A binder for this site had to suit several kinds of chemistry at once: basic side chains, a helix with both polar and greasy residues, and a glycine-rich loop. Charged groups must give up water to pair, while nonpolar ones need a close fit. The target was a bacterial GIY-YIG nuclease family protein, and the binder was an 81-residue minibinder. All structures and binding effects described here were computed, and none was measured.

Target sequence: MEVRYELETGWPVNSTLQQRISAYIRSDRAKKFKVGITNNPERRASSYDTQCAIQRATKYDEMIVVYQTQSKRNLDQMERFLIEYYDGNSDNINNGGGGPKGDPPYFLYVVRRRLCR

Starting binder: QLKKDPEELTEEEVVEVAKEGARKMYKDLLAEGIVDENANKLPSATSREAIEDYNDLLNLKMHLKQKGGMSDAEILALMHQ

A model of the two together, with the target as the first chain:
């Protein structure tokens, strides 16, 4: 899938990230989406592609990386907020933050299935 | 890298994707401290993304066993390549 870096700068509040993500996942732009964190966006995107191949189904076709930080704690709380905000609309299965995720930097992303327009 | 849509892959093509996917994912998860050298999940790997990554590796392994006809030992040797 395509990986795009559209990083928000500084120390955004949760609603800033939510507004950015909401623009990408509008019902006229995306069929489905998932929010997540990773320390390696390209590897994570490759993992989604491999799972699509095994299932013989295109689930997601684009990853948009929206924030980068050294602070795992801050990113975990941002992810929890976004998952709760989009509950019932995203493909996220569990509400809740993570634990250790390897070495920084950490990235917040959205994966989506785009609509043809 | 495959240029076909996932829906168009043959079973043989999916097995080859799964082989390369397992090798690559094992090396990444080993380097990130998610698995040990035997591809077992480390106790410290408790984040949701780490658990999802480990489950994805398990799914690749299961696919290679069921559709690729590989033993556990053959899959581990593949991952070490």
């Amino acid at each position: 899938m395509e990986v795009r870096y559209e990083l928000e700068t500084g120390w955004p509040v949760n609603s800033t990230l939510q507004q950015r993500i909401s623009a990408y996942i509008r019902s006229d732009r995306a069929k489905k989406f998932k929010v997540g964190i990773t320390n390696n966006p390209e590897r994570r995107a490759s993992s989604y592609d491999t799972q699509c191949a095994i299932q013989r189904a295109t689930k997601y076709d684009e990853m948009i990386v929206v924030y980068q930080t050294q602070s795992k704690r801050n990113l975990d709380q941002m992810e929890r907020f976004l998952i709760e905000y989009y509950d019932g609309n995203s493909d996220n299965i569990n509400n809740g933050g993570g634990g250790p995720k390897g070495d920084p930097p950490y990235f917040l992303y959205v994966v989506r299935r785009r609509l043809c327009r | 890298q495959l240029k076909k849509d996932p829906e168009e892959l043959t079973e043989e093509e999916v097995v080859e994707v799964a082989k390369e996917g397992a090798r690559k994912m094992y090396k990444d998860l080993l380097a990130e401290g998610i698995v040990d050298e035997n591809a077992n999940k480390l106790p410290s790997a408790t984040s949701r993304e780490a658990i999802e990554d480990y489950n994805d590796l398990l799914n690749l392994k299961m696919h290679l066993k069921q559709k690729g006809g590989m033993s556990d030992a053959e899959i581990l040797a593949l991952m070490h390549q």

In the starting model, a binder loop lay against target residues C52 to T58, while binder helices 1 and 2 met target T50 and I54 and offered acidic groups to target R43 and R44. Each step made one mutation in the baseline, the best design up to that point.

V14Y, in helix 1 of the binder, gave a likely poorer binder than the baseline. Valine had packed against target I54, whereas the tyrosine could not be placed with confidence. The ring may have been too bulky, though so uncertain a model could not establish that.

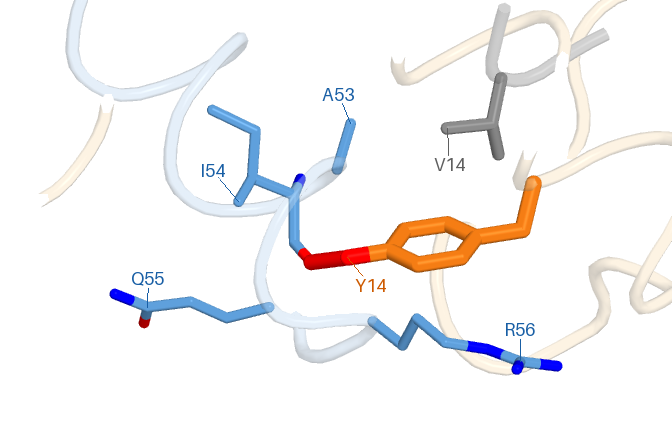
V14Y is shown near target A53, I54 and R56, with the old side chain gray, the new one orange and target residues blue. Only one of the repeated predictions is pictured each time, with dashes for its possible hydrogen bonds; only those that persist from model to model count as bonds in the text.

R48A, in helix 2, was predicted to leave affinity about where it was. Arginine had formed a salt bridge with target E79, and alanine only grazed target G97, while binder P6 gained contact with target T58. The bridge seemed dispensable in this design, but with no gain, arginine stayed.

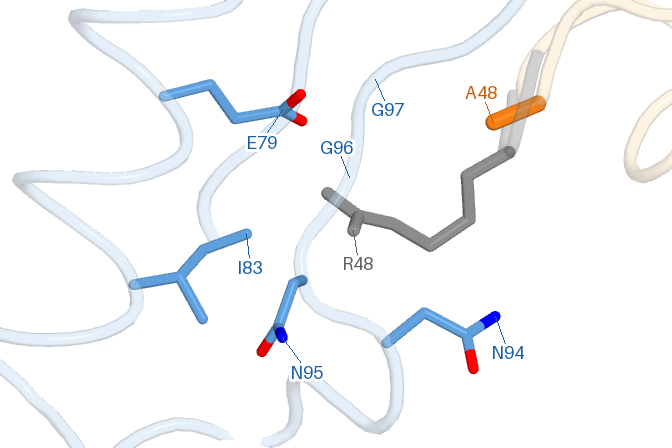
R48A is shown with target E79, N94, G96 and G97.

The E49D variant, also altered in helix 2, was modelled as a far stronger binder and became the baseline. Aspartate kept the glutamate's salt bridge to target R44, and added packing on target P100 and K101 and a hydrogen bond to the K101 backbone. Farther away, binder P6 and E7 packed on target T58, and the backbone of binder L9 hydrogen-bonded to target R56. Being one methylene shorter probably let the acid nestle against the loop without releasing R44.

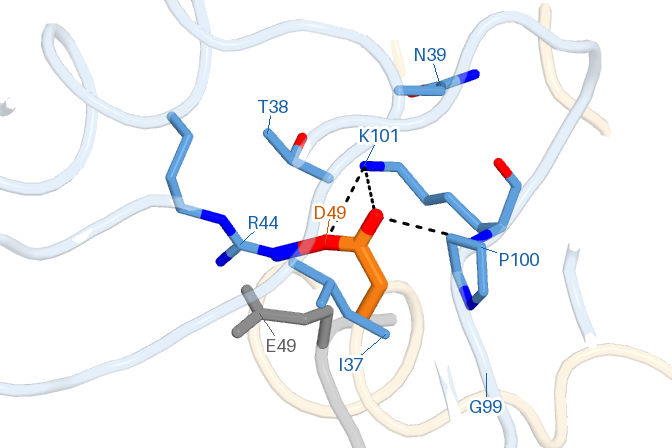
E49D is shown with target R44, P100 and K101.

E52D, further along helix 2, was likely a much poorer binder. Glutamate had formed salt bridges with target K34 and R44, but aspartate held no lasting contact, and binder D49 lost its hold on target K101. The same shortening that suited position 49 apparently left this charge out of reach of its partners.

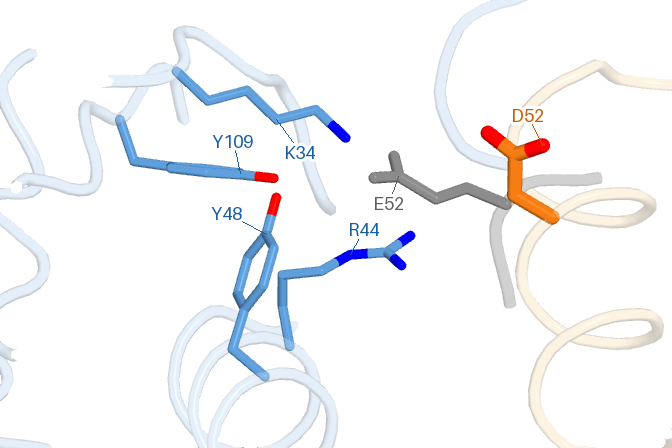
E52D is shown with target K34, R44 and Y48.

E7D, in the binder's N-terminal loop, weakened predicted affinity. Glutamate had packed on target A57 and T58 and hydrogen-bonded to both the backbone and side chain of T58. Aspartate merely brushed target R56, suggesting that length mattered here too.

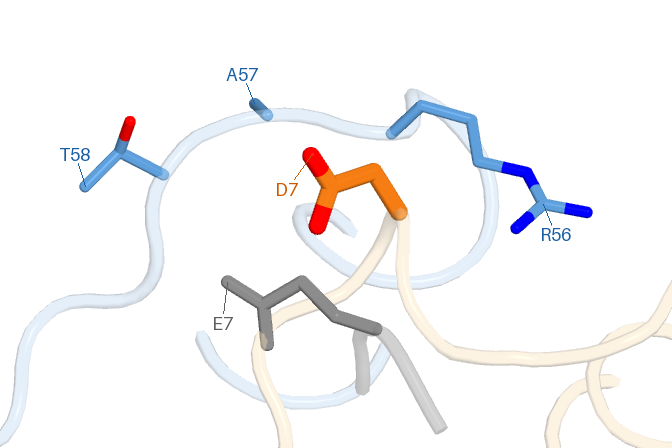
E7D is shown with target R56, A57 and T58.

The L60I variant, altered in helix 2, was computed to bind more weakly. Isoleucine packed on target T50 and I54 just as leucine had, so the local contacts did not explain the result. Elsewhere, binder E7 lost its packing on target T58, and binder D49 its hydrogen bond to the target K101 backbone.

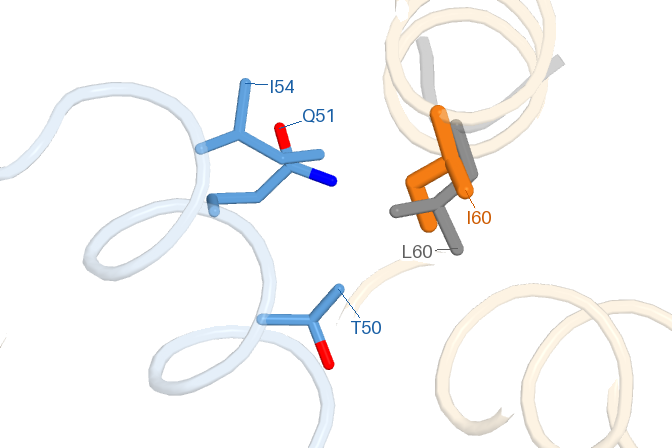
L60I is shown with target T50, Q51 and I54.

R48D gave a likely far poorer binder. Arginine had paired with target E79 and packed on target G96, whereas aspartate made only glancing contact with target N94, G96 and G98. Neighbouring binder D49 also lost its P100 packing and K101 hydrogen bond. Since alanine had been tolerated earlier, adding negative charge near E79 probably mattered more than removing the bridge.

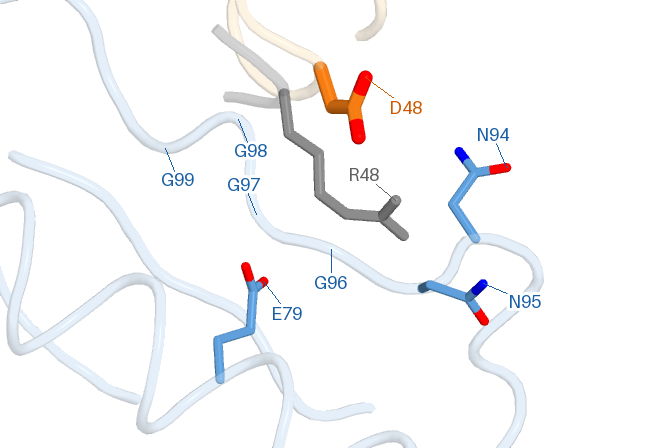
R48D is shown with target E79, N94, G96 and G98.

V14M sharply lowered predicted affinity. In this baseline, valine touched target A53, I54 and R56. Methionine kept I54 and R56 but lost A53, and binder E7 no longer packed on target T58. Together with the tyrosine result, this suggested a spot that suited a compact side chain.

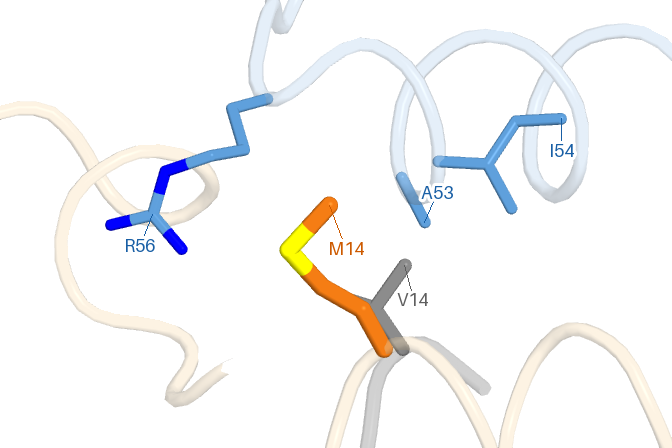
V14M is shown with target A53, I54 and R56.

The E11D variant, altered in helix 1, was a weaker binder in the model. Glutamate had scarcely reached target R56, and aspartate formed a salt bridge with it. However, binder E7 lost its packing on target T58, and binder V14 its packing on target A53. The new ion pair may have come at the expense of the surrounding fit.

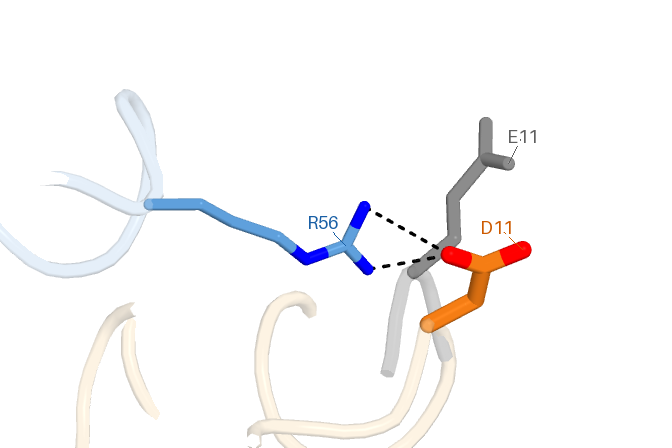
E11D is shown with target R56.

R48K was likely a poorer binder than the baseline. Lysine kept the positive charge and the packing on target G96, but not the bridge to target E79, and binder D49 lost contact with target K101. The missing bridge was an incomplete explanation, since alanine had done without it. That test preceded E49D, however, so position 48 may have mattered more once its neighbour engaged the loop.

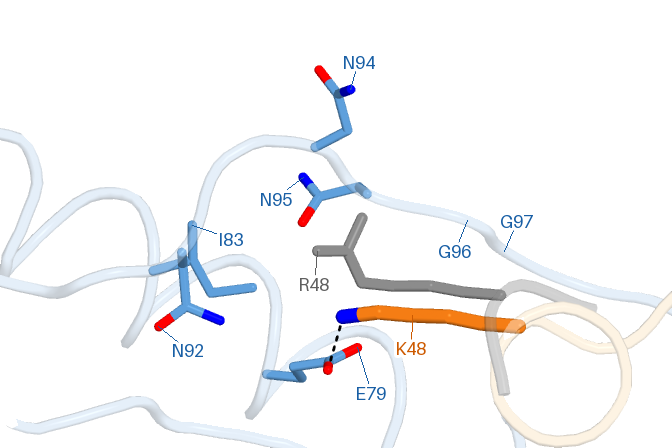
R48K is shown with target E79 and G96.

E32A, in helix 1, greatly weakened computed affinity. The salt bridge to target R43 disappeared, leaving alanine in faint contact with target G102. Binder D49 also lost its R44 bridge, P100 packing and K101 hydrogen bond. The glutamate therefore seemed to support a wider polar network.

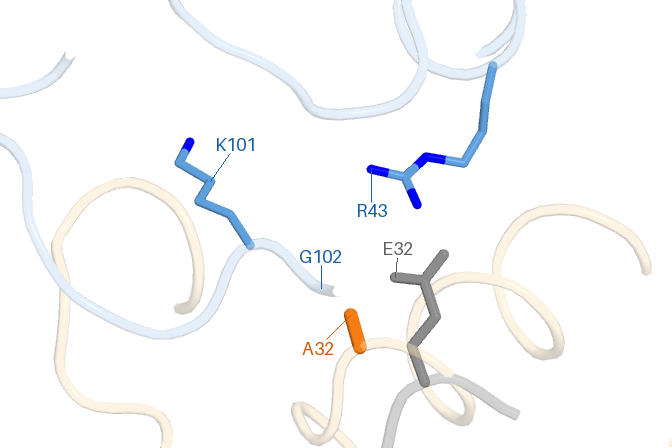
E32A is shown with target R43, K101 and G102.

The D49N variant was predicted to be a weaker binder. Asparagine, similar in size but neutral, made a hydrogen bond to target R44 in place of the salt bridge and lost the contacts with target P100 and K101. Contacts at target Q51 shifted as well. The right length was apparently insufficient without the charge.

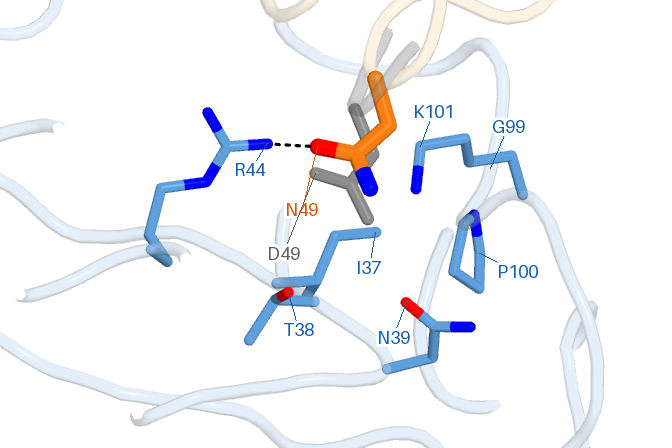
D49N is shown with target R44, P100 and K101.

R48E produced a likely much poorer binder. Glutamate packed on target N94 and hydrogen-bonded to the target G96 backbone, but put a negative charge close to target E79, the arginine's former partner. Binder D49 again loosened from the loop. Both acids had now fared very poorly here, consistent with repulsion.

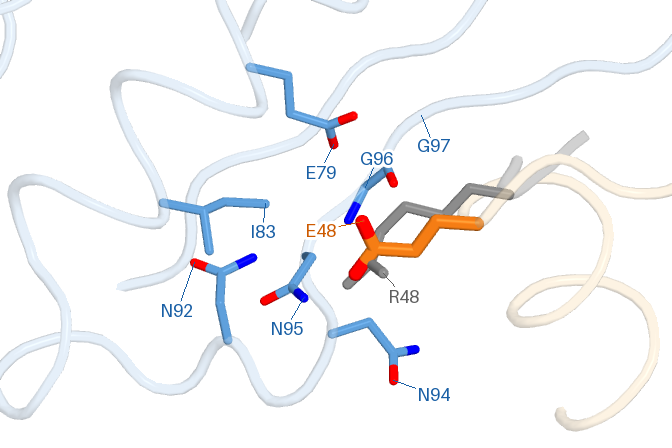
R48E is shown with target E79, N94 and G96.

D28I, in helix 1, caused a large drop in predicted affinity. Both side chains packed on target R43, but isoleucine offered no charge to complement it. Binder D49 lost contact with target K101, and binder D53 lost its salt bridge to the same lysine. This basic patch appeared to need more than packing alone.

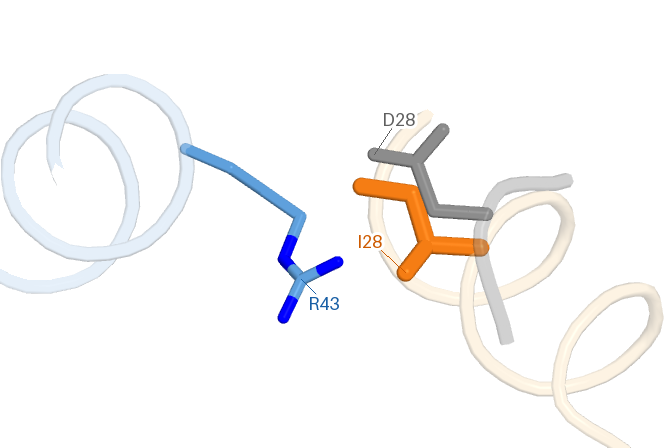
D28I is shown with target R43.

The D49S variant was modelled as a weaker binder. Serine hydrogen-bonded to the backbone of target I37, giving up aspartate's contacts with target R44, P100 and K101. Binder D53 also lost its K101 bridge. As with asparagine, a neutral hydrogen bond seemed a poor substitute for the short acid.

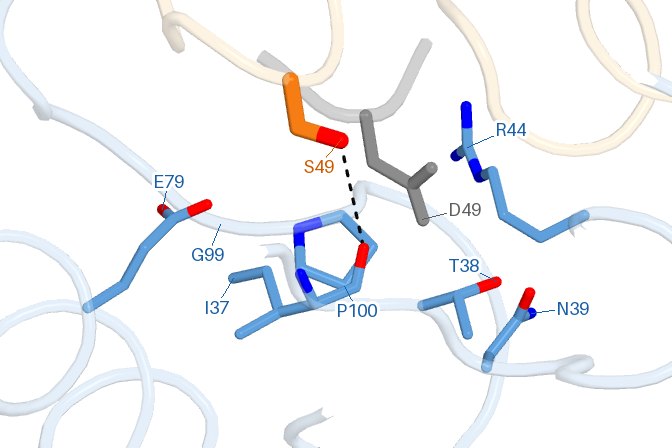
D49S is shown with target I37, R44 and P100.

L60N gave a likely better binder and was carried forward alongside E49D. Leucine's packing on target T50 and I54 gave way to a hydrogen bond from asparagine to target Q51. Binder A18 now packed on I54, and binder E52 gained a hydrogen bond to target Y48. The smaller amide may have found a polar partner while letting the helices settle closer, which isoleucine could not offer.

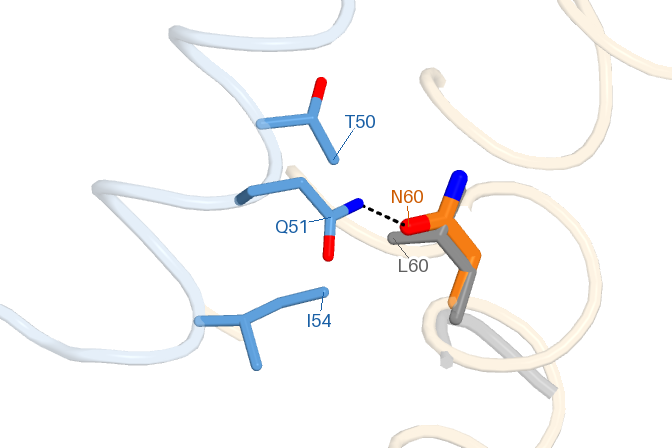
L60N is shown with target T50, Q51 and I54.

A18V, in helix 1, left predicted affinity essentially unchanged and was not kept. Valine packed on target I54 as alanine had, but binder V14 lost contact with I54 and binder V17 with target T50. The extra bulk seemed to redistribute the packing without improving it.

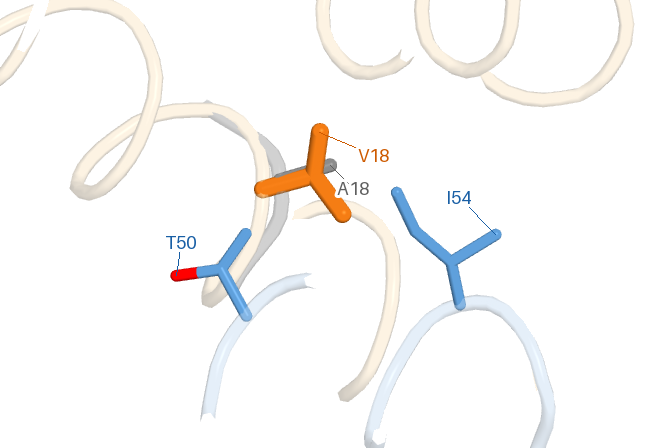
A18V is shown with target T50 and I54.

The A50F variant, altered in helix 2, was about level with the baseline in predicted binding and was not kept either. Alanine had touched target K101, and phenylalanine spread across target P100, K101 and G102. Binder D56 gained a salt bridge to target R44, but binder D49 lost its bonds to R44, and binder E32 its bridge to K101. The gains and losses plausibly cancelled.

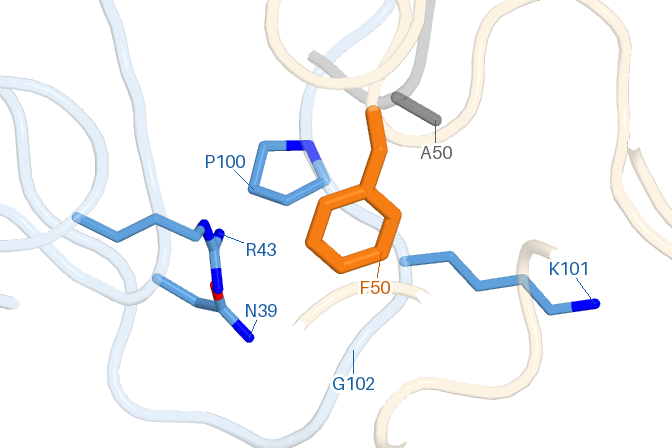
A50F is shown with target P100, K101 and G102.

The best design overall carried E49D and L60N. It was predicted to bind far better than the starting design, and its interface was modelled with confidence.

Final binder: QLKKDPEELTEEEVVEVAKEGARKMYKDLLAEGIVDENANKLPSATSRDAIEDYNDLLNNKMHLKQKGGMSDAEILALMHQ

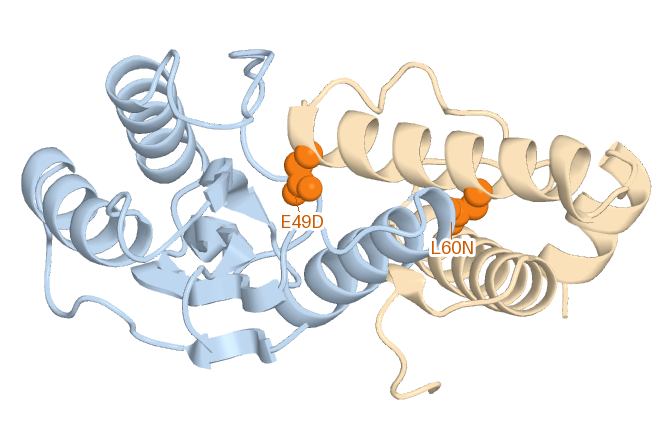
The whole final complex is shown with the target pale blue, the binder pale orange and the side chains that differ from the start as orange spheres.

The predictions favored a binder that met target K34, R43, R44 and K101 with acids of the right length: aspartate at binder position 49, glutamate at 52, and retained acids at 28 and 32. Binder D53 joined this network but was never varied. At the other end of the site, they favored glutamate at binder position 7 to reach target T58, a compact valine at 14 against target A53 and I54, and asparagine at 60 facing target Q51. Arginine remained a sound choice at 48, although its E79 bridge was absent from the final model.

The predictions argued against acids or lysine at binder position 48, neutral replacements at 28, 32 and 49, shortened acids at 7, 11 and 52, larger side chains at 14, and isoleucine at 60. Extra bulk at 18 or 50 brought no computed benefit. Throughout, a new contact was best judged together with what happened to the contacts around it.